A leucine on one of the target's strands sits beneath the first helix of a 90-residue minibinder, where several binder side chains gather around it. The target is 3-aminobutyryl-CoA ammonia lyase from Eubacteriales, possibly just one domain of it. The structures here are all computed, so read every effect on binding as a prediction rather than a measurement.

The target sequence: MSEQSVTFRYRMSDRDVFYGGGVVNGARSITLANEAANRLMAKVFQNTGHCIEVRKVRLYEPCFAGDYMEFMARVRKMEGNRAVLEVRSFKIIEVPENPPYPSSIDVLPEPLLSTVVQFVYETY

The starting binder: SPPTEEDVKQLALVALHFGIDPKEIKKALESGKTPEEKFQALLKLGVKHADELKPEVLALVDMIMSAKGKPSKELIDSPFFKFLMAVKNH

That leucine is the target's L59, and the binder's Q10, L13, V14 and H17 all reach it. The binder's third helix lies across the target's F18, A27 and I30, and the loop after it runs alongside the target strand around I52. Each trial alters the working design, meaning the best one so far, and is judged against it.

Trial 1 changes E to F at position 5, H to M at 17 and E to D at 74. Together, these appear to impair predicted binding severely. The binder no longer settles into a trustworthy position, so there are no new contacts to read. Of the old residues, E5 has no lasting contact and E74 rests against the target's K56, while H17 touches the target's L59 and P62 and hydrogen bonds to the backbone of Y60 and E61. Methionine cannot replace a histidine ring's polar bonds, which makes it my suspect, though the trial doesn't isolate it.

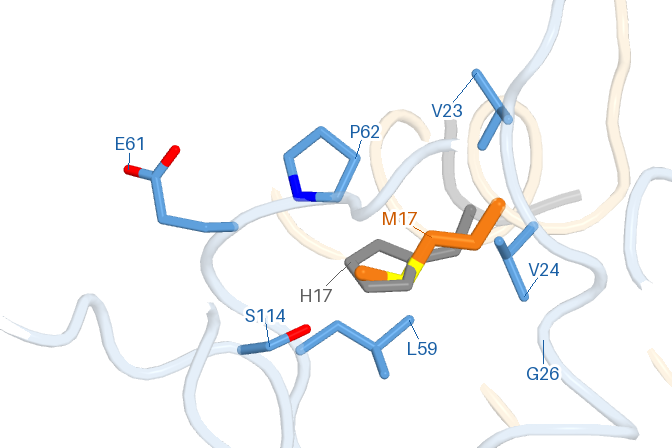
H to M at binder position 17 near the target's G26, L59, E61 and P62, with the old side chain gray, the new one orange and target residues blue. The close-ups each come from a single predicted structure, whose polar contacts are dashed; only those that persist from model to model count as bonds in the text.

In trial 2, E to D at position 52, within the binding region, has a neutral influence on predicted binding. Both acids lean against the target's Y19 from the binder's third helix, so a side chain one carbon shorter seems to serve equally well. The working design keeps E52.

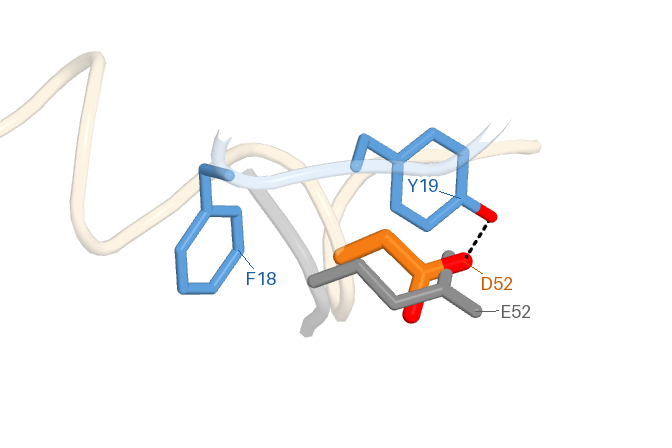
E to D at binder position 52, beside the target's F18 and Y19.

Here's my read on trial 3, L to S at position 75: probably no real difference in predicted affinity. This leucine in the fourth helix covers the target's V54 and V57. Serine gives up that greasy contact, but hydrogen bonds to the backbone of V54 and touches R55, while the binder's S72 gains hydrogen bonds to the target's E53. The polar gains plausibly offset the lost packing. L75 stays.

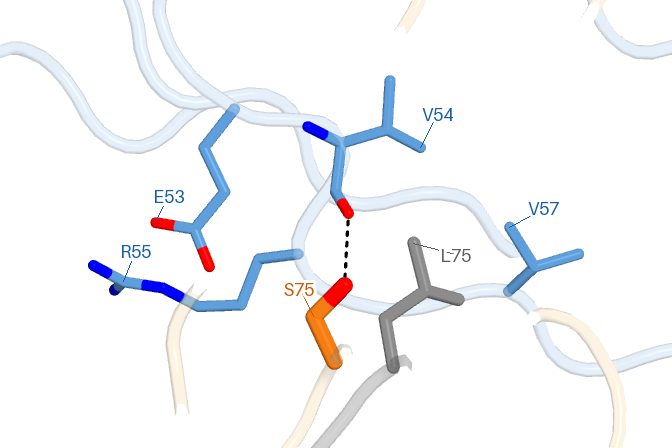
L to S at binder position 75, with the target's E53, V54, R55 and V57.

Trial 4, L to A at position 75, appears to impair binding in the model. Alanine touches only the target's R55, and the binder's S72 trades its hold on R55 for a hydrogen bond to E53. Alanine has neither leucine's reach nor serine's hydroxyl, so I infer that it loses the valine contacts without enough in return. It is dropped.

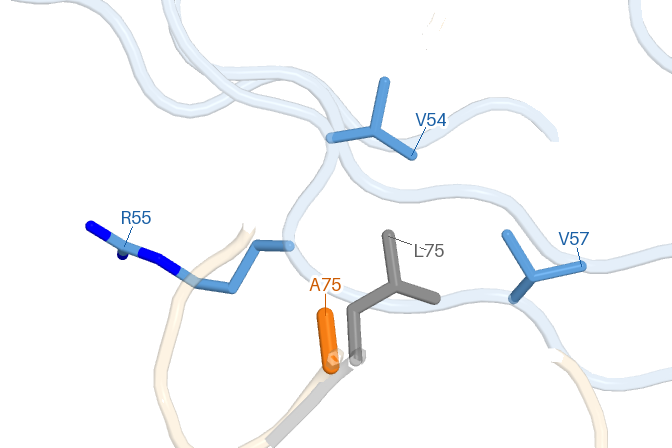
L to A at binder position 75, with the target's V54, R55 and V57.

Trial 5 changes F to V at position 18, G to N at 19 and L to N at 53. This set has a neutral influence on predicted binding. The binder's F18 only grazes the target, and valine loses even that. N19 brushes the target's G22 and V23, and N53 loosens the contact leucine had with the target's F18. These look like peripheral contacts, though new backbone bonds from the binder's K70 could be masking a cost. Nothing carries forward.

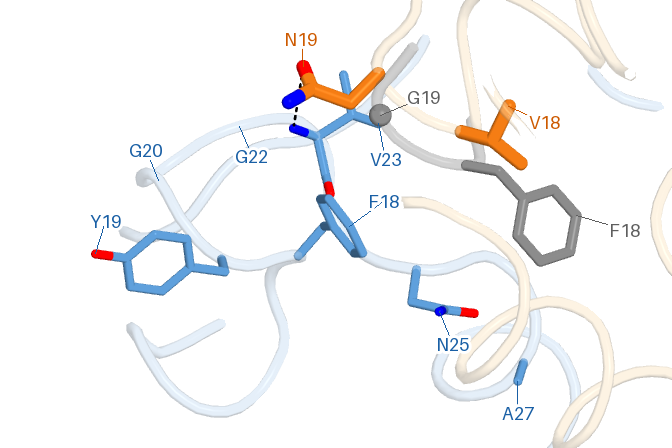
G to N at binder position 19 and F to V at 18, near the target's F18, Y19, V23 and N25.

Trial 6 combines L to F at position 16, E to V at 56, I to L at 64 and E to N at 74. My read: probably no real shift in modeled affinity. F16 keeps the target's P62 and adds V23, V56 meets the target's F18 and N25 as glutamate did, and L64 still covers V54. N74 slips off the target's K56. Mostly the same surfaces stay covered, which may explain the tie, and the working design stands.

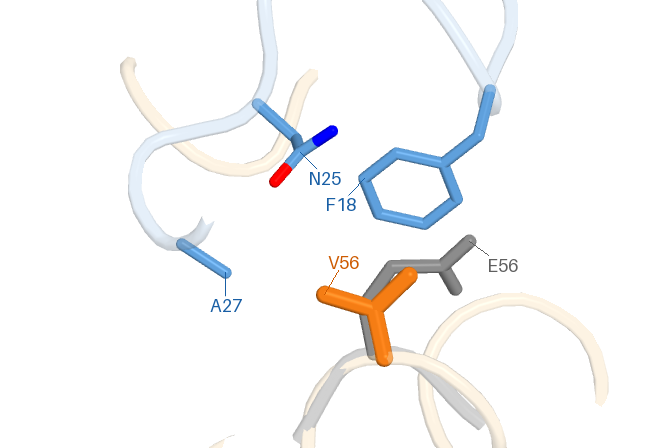
E to V at binder position 56, facing the target's F18, N25 and A27.

In trial 7, G to E at position 69 appears to improve predicted binding. Glycine in this loop offers only a backbone hydrogen bond to the target's I52. Glutamate keeps that bond, lays its side chain against I52 and forms a salt bridge with R82, although it also comes near the like-charged E53. The added contacts may outweigh that repulsion here. E69 joins the working design.

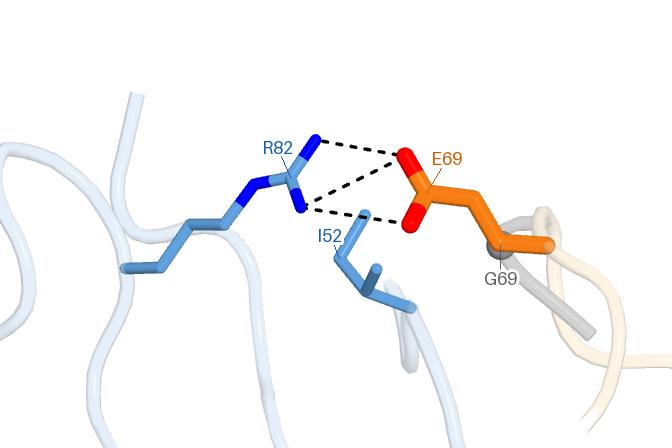
G to E at binder position 69, with the target's I52 and R82.

Trial 8, V to I at position 14 within the binding region, is predicted to have a neutral influence on binding. Both branched side chains sit against the target's L59 from the first helix, and the extra carbon finds no new partner. Valine stays.

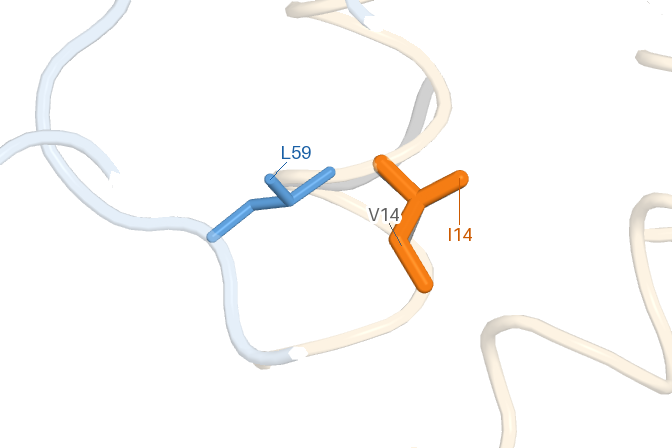
V to I at binder position 14, against the target's L59.

Here's my read on trial 9, E to D at position 6: probably a gain in predicted affinity. In the working design, E6 reaches from the first helix to form a salt bridge with the target's R58, and aspartate does the same. A shorter, less flexible side chain may hold that pairing at lower cost. Farther away, the binder's E69 also stops crowding the target's E53, so the cause is uncertain. D6 carries forward.

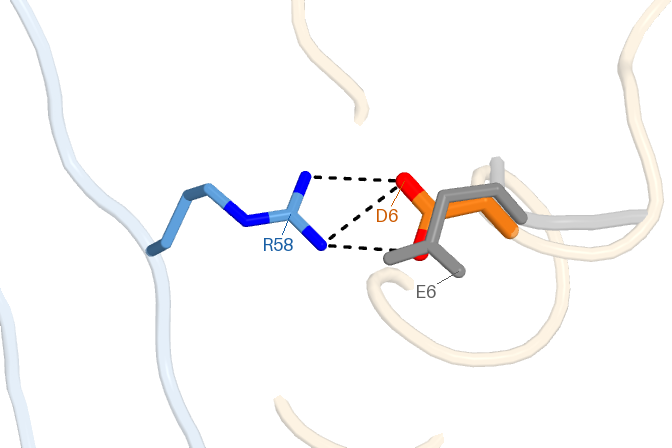
E to D at binder position 6, beside the target's R58.

Trial 10, D to T at position 6, appears to impair predicted binding sharply. Threonine has no charge to offer the target's R58 and makes no lasting contact, while the binder's E69 drifts back toward the target's E53. Since both acids form the bridge and this lone change removes it, the negative charge is the likely requirement. D6 stays.

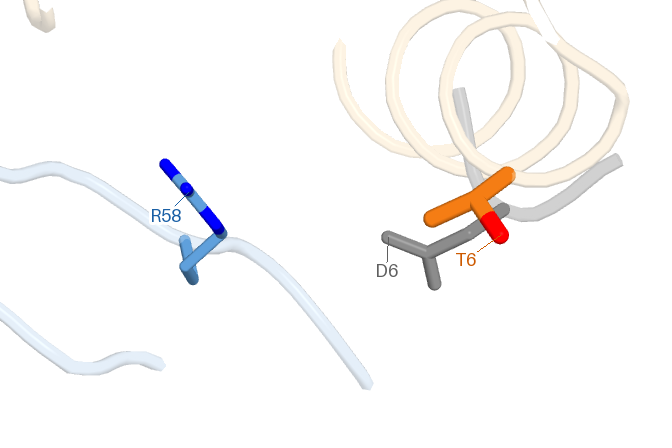
D to T at binder position 6, beside the target's R58.

Trial 11 changes K to R at position 68, E to D at 74 and L to P at 75. Within the binding region, this trio disfavors binding in the model. Arginine keeps lysine's salt bridge to the target's E122, but loses the contact with H50 and the backbone bonds to C51 and I52. D74 loses touch with the target, and P75 lets go of its V54. Proline can also distort a helix, so either the loop or the fourth helix could be responsible. The set is dropped.

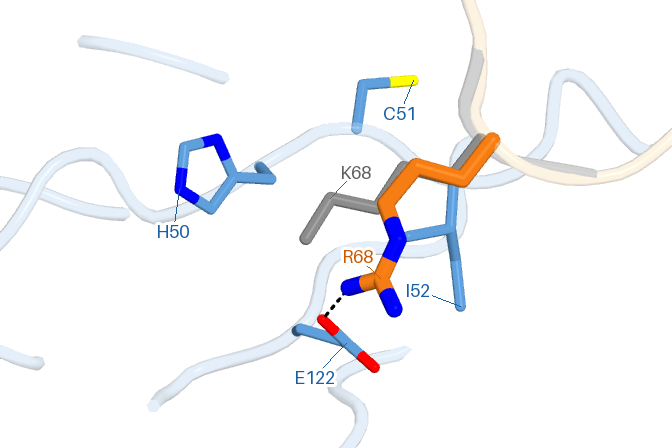
K to R at binder position 68, with the target's H50, C51, I52 and E122.

Trial 12 brings L to F at position 13, V to I at 14 and A to Q at 59. My read: probably a gain in computed affinity. F13 presents a broader, aromatic surface to the same target residues, L59 and Y60, and I14 stays on L59. In the third helix, the binder's Q59 just reaches the target's A27 and T31, where alanine made no lasting contact. Isoleucine alone was neutral earlier, which points toward the other changes or the combination. All three carry forward.

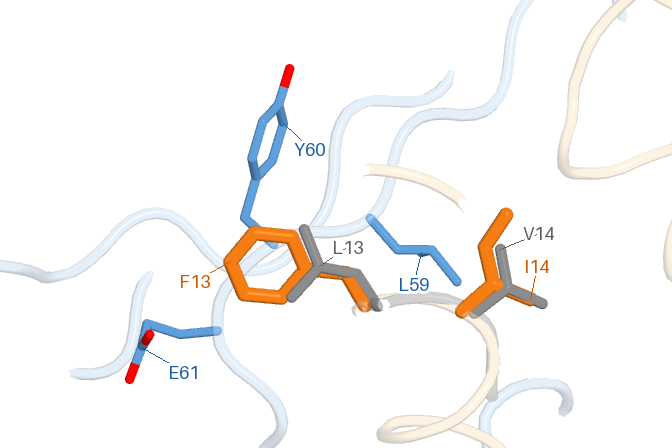
L to F at binder position 13 and V to I at 14, with the target's L59, Y60 and E61.

Trial 13, E to G at position 69, appears to have no effect on predicted binding. The salt bridge to the target's R82 and the side-chain contact with I52 vanish, along with the repulsion from E53, while the backbone bond to I52 survives. Glutamate's earlier advantage seems to depend on the rest of the design, and the contacts don't fully explain why. E69 remains.

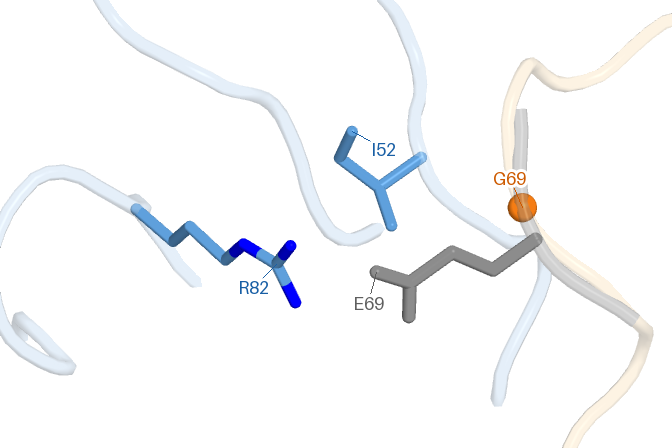
E to G at binder position 69, with the target's I52 and R82.

Trial 14 changes A to L at position 15, L to I at 53, D to N at 62 and L to M at 75. As a group, these favor binding in the model. Positions 15 and 62 have no lasting target contact before or after, and I53 only skims the target's F18. Long, flexible M75 keeps the target's V54 and R55 and extends to K56. Elsewhere, the binder's M63 gains V54, and its F18 meets the target's own F18. Better coverage of the strand is a plausible cause, but no single change can claim it. All four are kept.

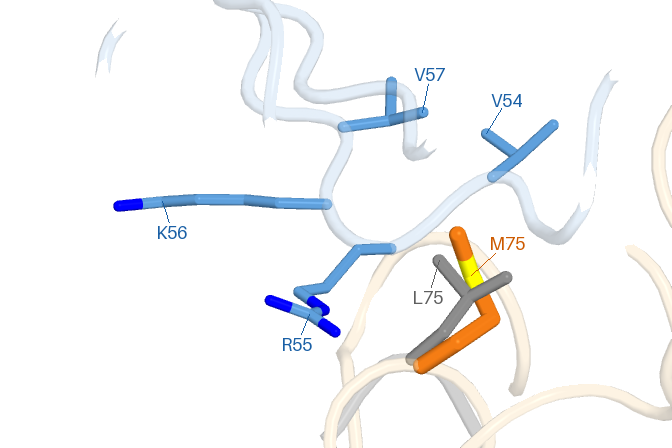
L to M at binder position 75, along the target's V54, R55, K56 and V57.

Here's my read on trial 15, H to I at position 17, E to N at 74 and F to L at 80: probably a large loss in predicted affinity. I17 keeps the backbone bond to the target's G26 and the contact with L59, but loses P62 and the hydrogen bonds to Y60 and E61. L80 holds the target's V57 but no longer reaches I30, and N74 gives up a faint contact. Since N74 was tolerated in trial 6, I suspect the loss of one or both rings. The working design is unchanged.

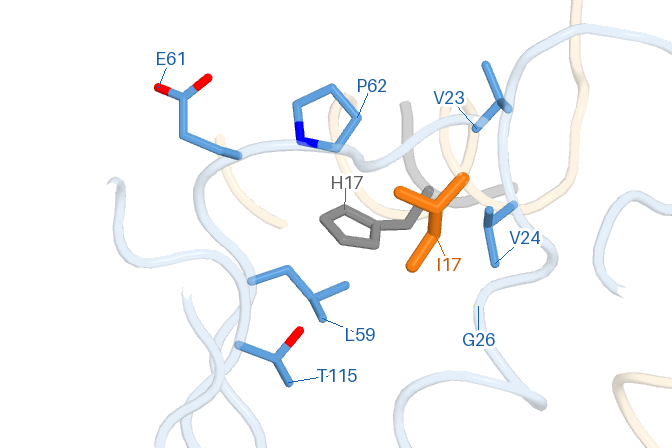
H to I at binder position 17, near the target's G26, L59, E61 and P62.

Trial 16 changes Q to L at position 10, F to Y at 18, S to A at 72 and M to F at 75. Together they appear to impair predicted binding greatly. L10 cannot make glutamine's hydrogen bond to the backbone of the target's L59, and the nearby bridge from the binder's D6 to R58 disappears too. Y18 leaves the target's F18 and G26, F75 shifts from V54 toward V57, and A72 stays marginal. The broken bridge echoes trial 10, but the blame can't be divided. None is kept.

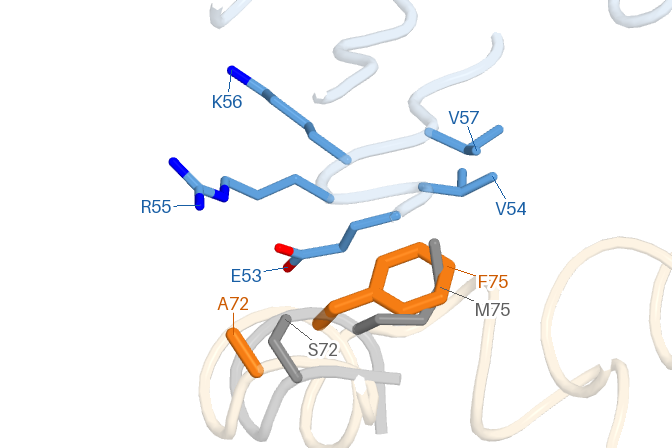
M to F at binder position 75 and S to A at 72, along the target's strand from E53 to V57.

In trial 17, E to I at position 69 has a neutral influence on predicted binding. Isoleucine gives up the salt bridge to the target's R82 and rests against I52 and E53. Like glycine and glutamate, it keeps the backbone bond to I52, suggesting that the side chain is fairly free to vary by now. E69 stays.

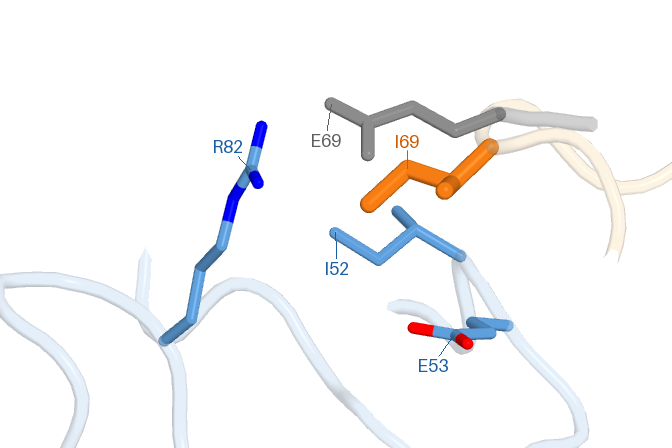
E to I at binder position 69, with the target's I52, E53 and R82.

The best design overall is the one from trial 14. It is predicted to bind far better than the start, with a confidently modeled interface, and carries D6, F13, I14, L15, I53, Q59, N62, E69 and M75 as its changes.

Its sequence: SPPTEDDVKQLAFILLHFGIDPKEIKKALESGKTPEEKFQALLKLGVKHADEIKPEVLQLVNMIMSAKEKPSKEMIDSPFFKFLMAVKNH

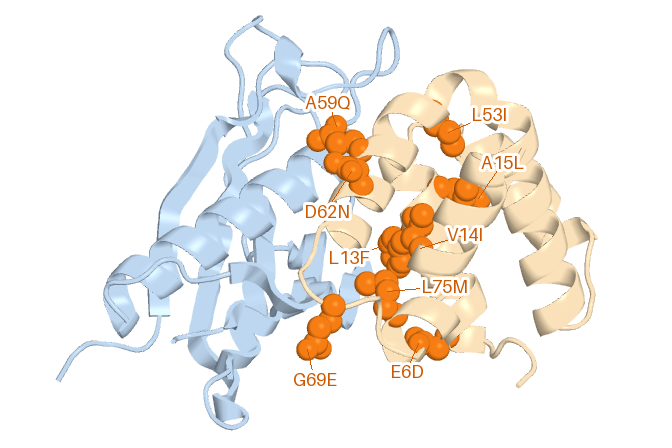
The final complex, with the target pale blue, the binder pale orange and the side chains that differ from the start as orange spheres.

So what does this target want? The predictions most clearly favor an acid at binder position 6 to pair with the target's R58, with aspartate ahead of glutamate. They favor hydrophobic side chains at 13 and 14 around the target's L59, flanked by Q10 and H17, which hydrogen bond to the target's backbone. Replacing either of those polar residues with a greasy one accompanies large predicted losses, though always alongside other changes.

The binder's L60, M63, I64 and F80 cover the hydrophobic patch formed by the target's A27, I30, V54 and V57. Position 75 seems to need a hold on the target's V54, through leucine or methionine packing or a serine hydrogen bond. In the loop, the models favor K68 facing the target's E122 and backbone pairing with I52, while position 69 accepts varied side chains. Avoid threonine at 6 and alanine at 75, and be wary of proline or phenylalanine at 75 and of any change that costs the binder its hydrogen bonds to the target's backbone from L59 to E61.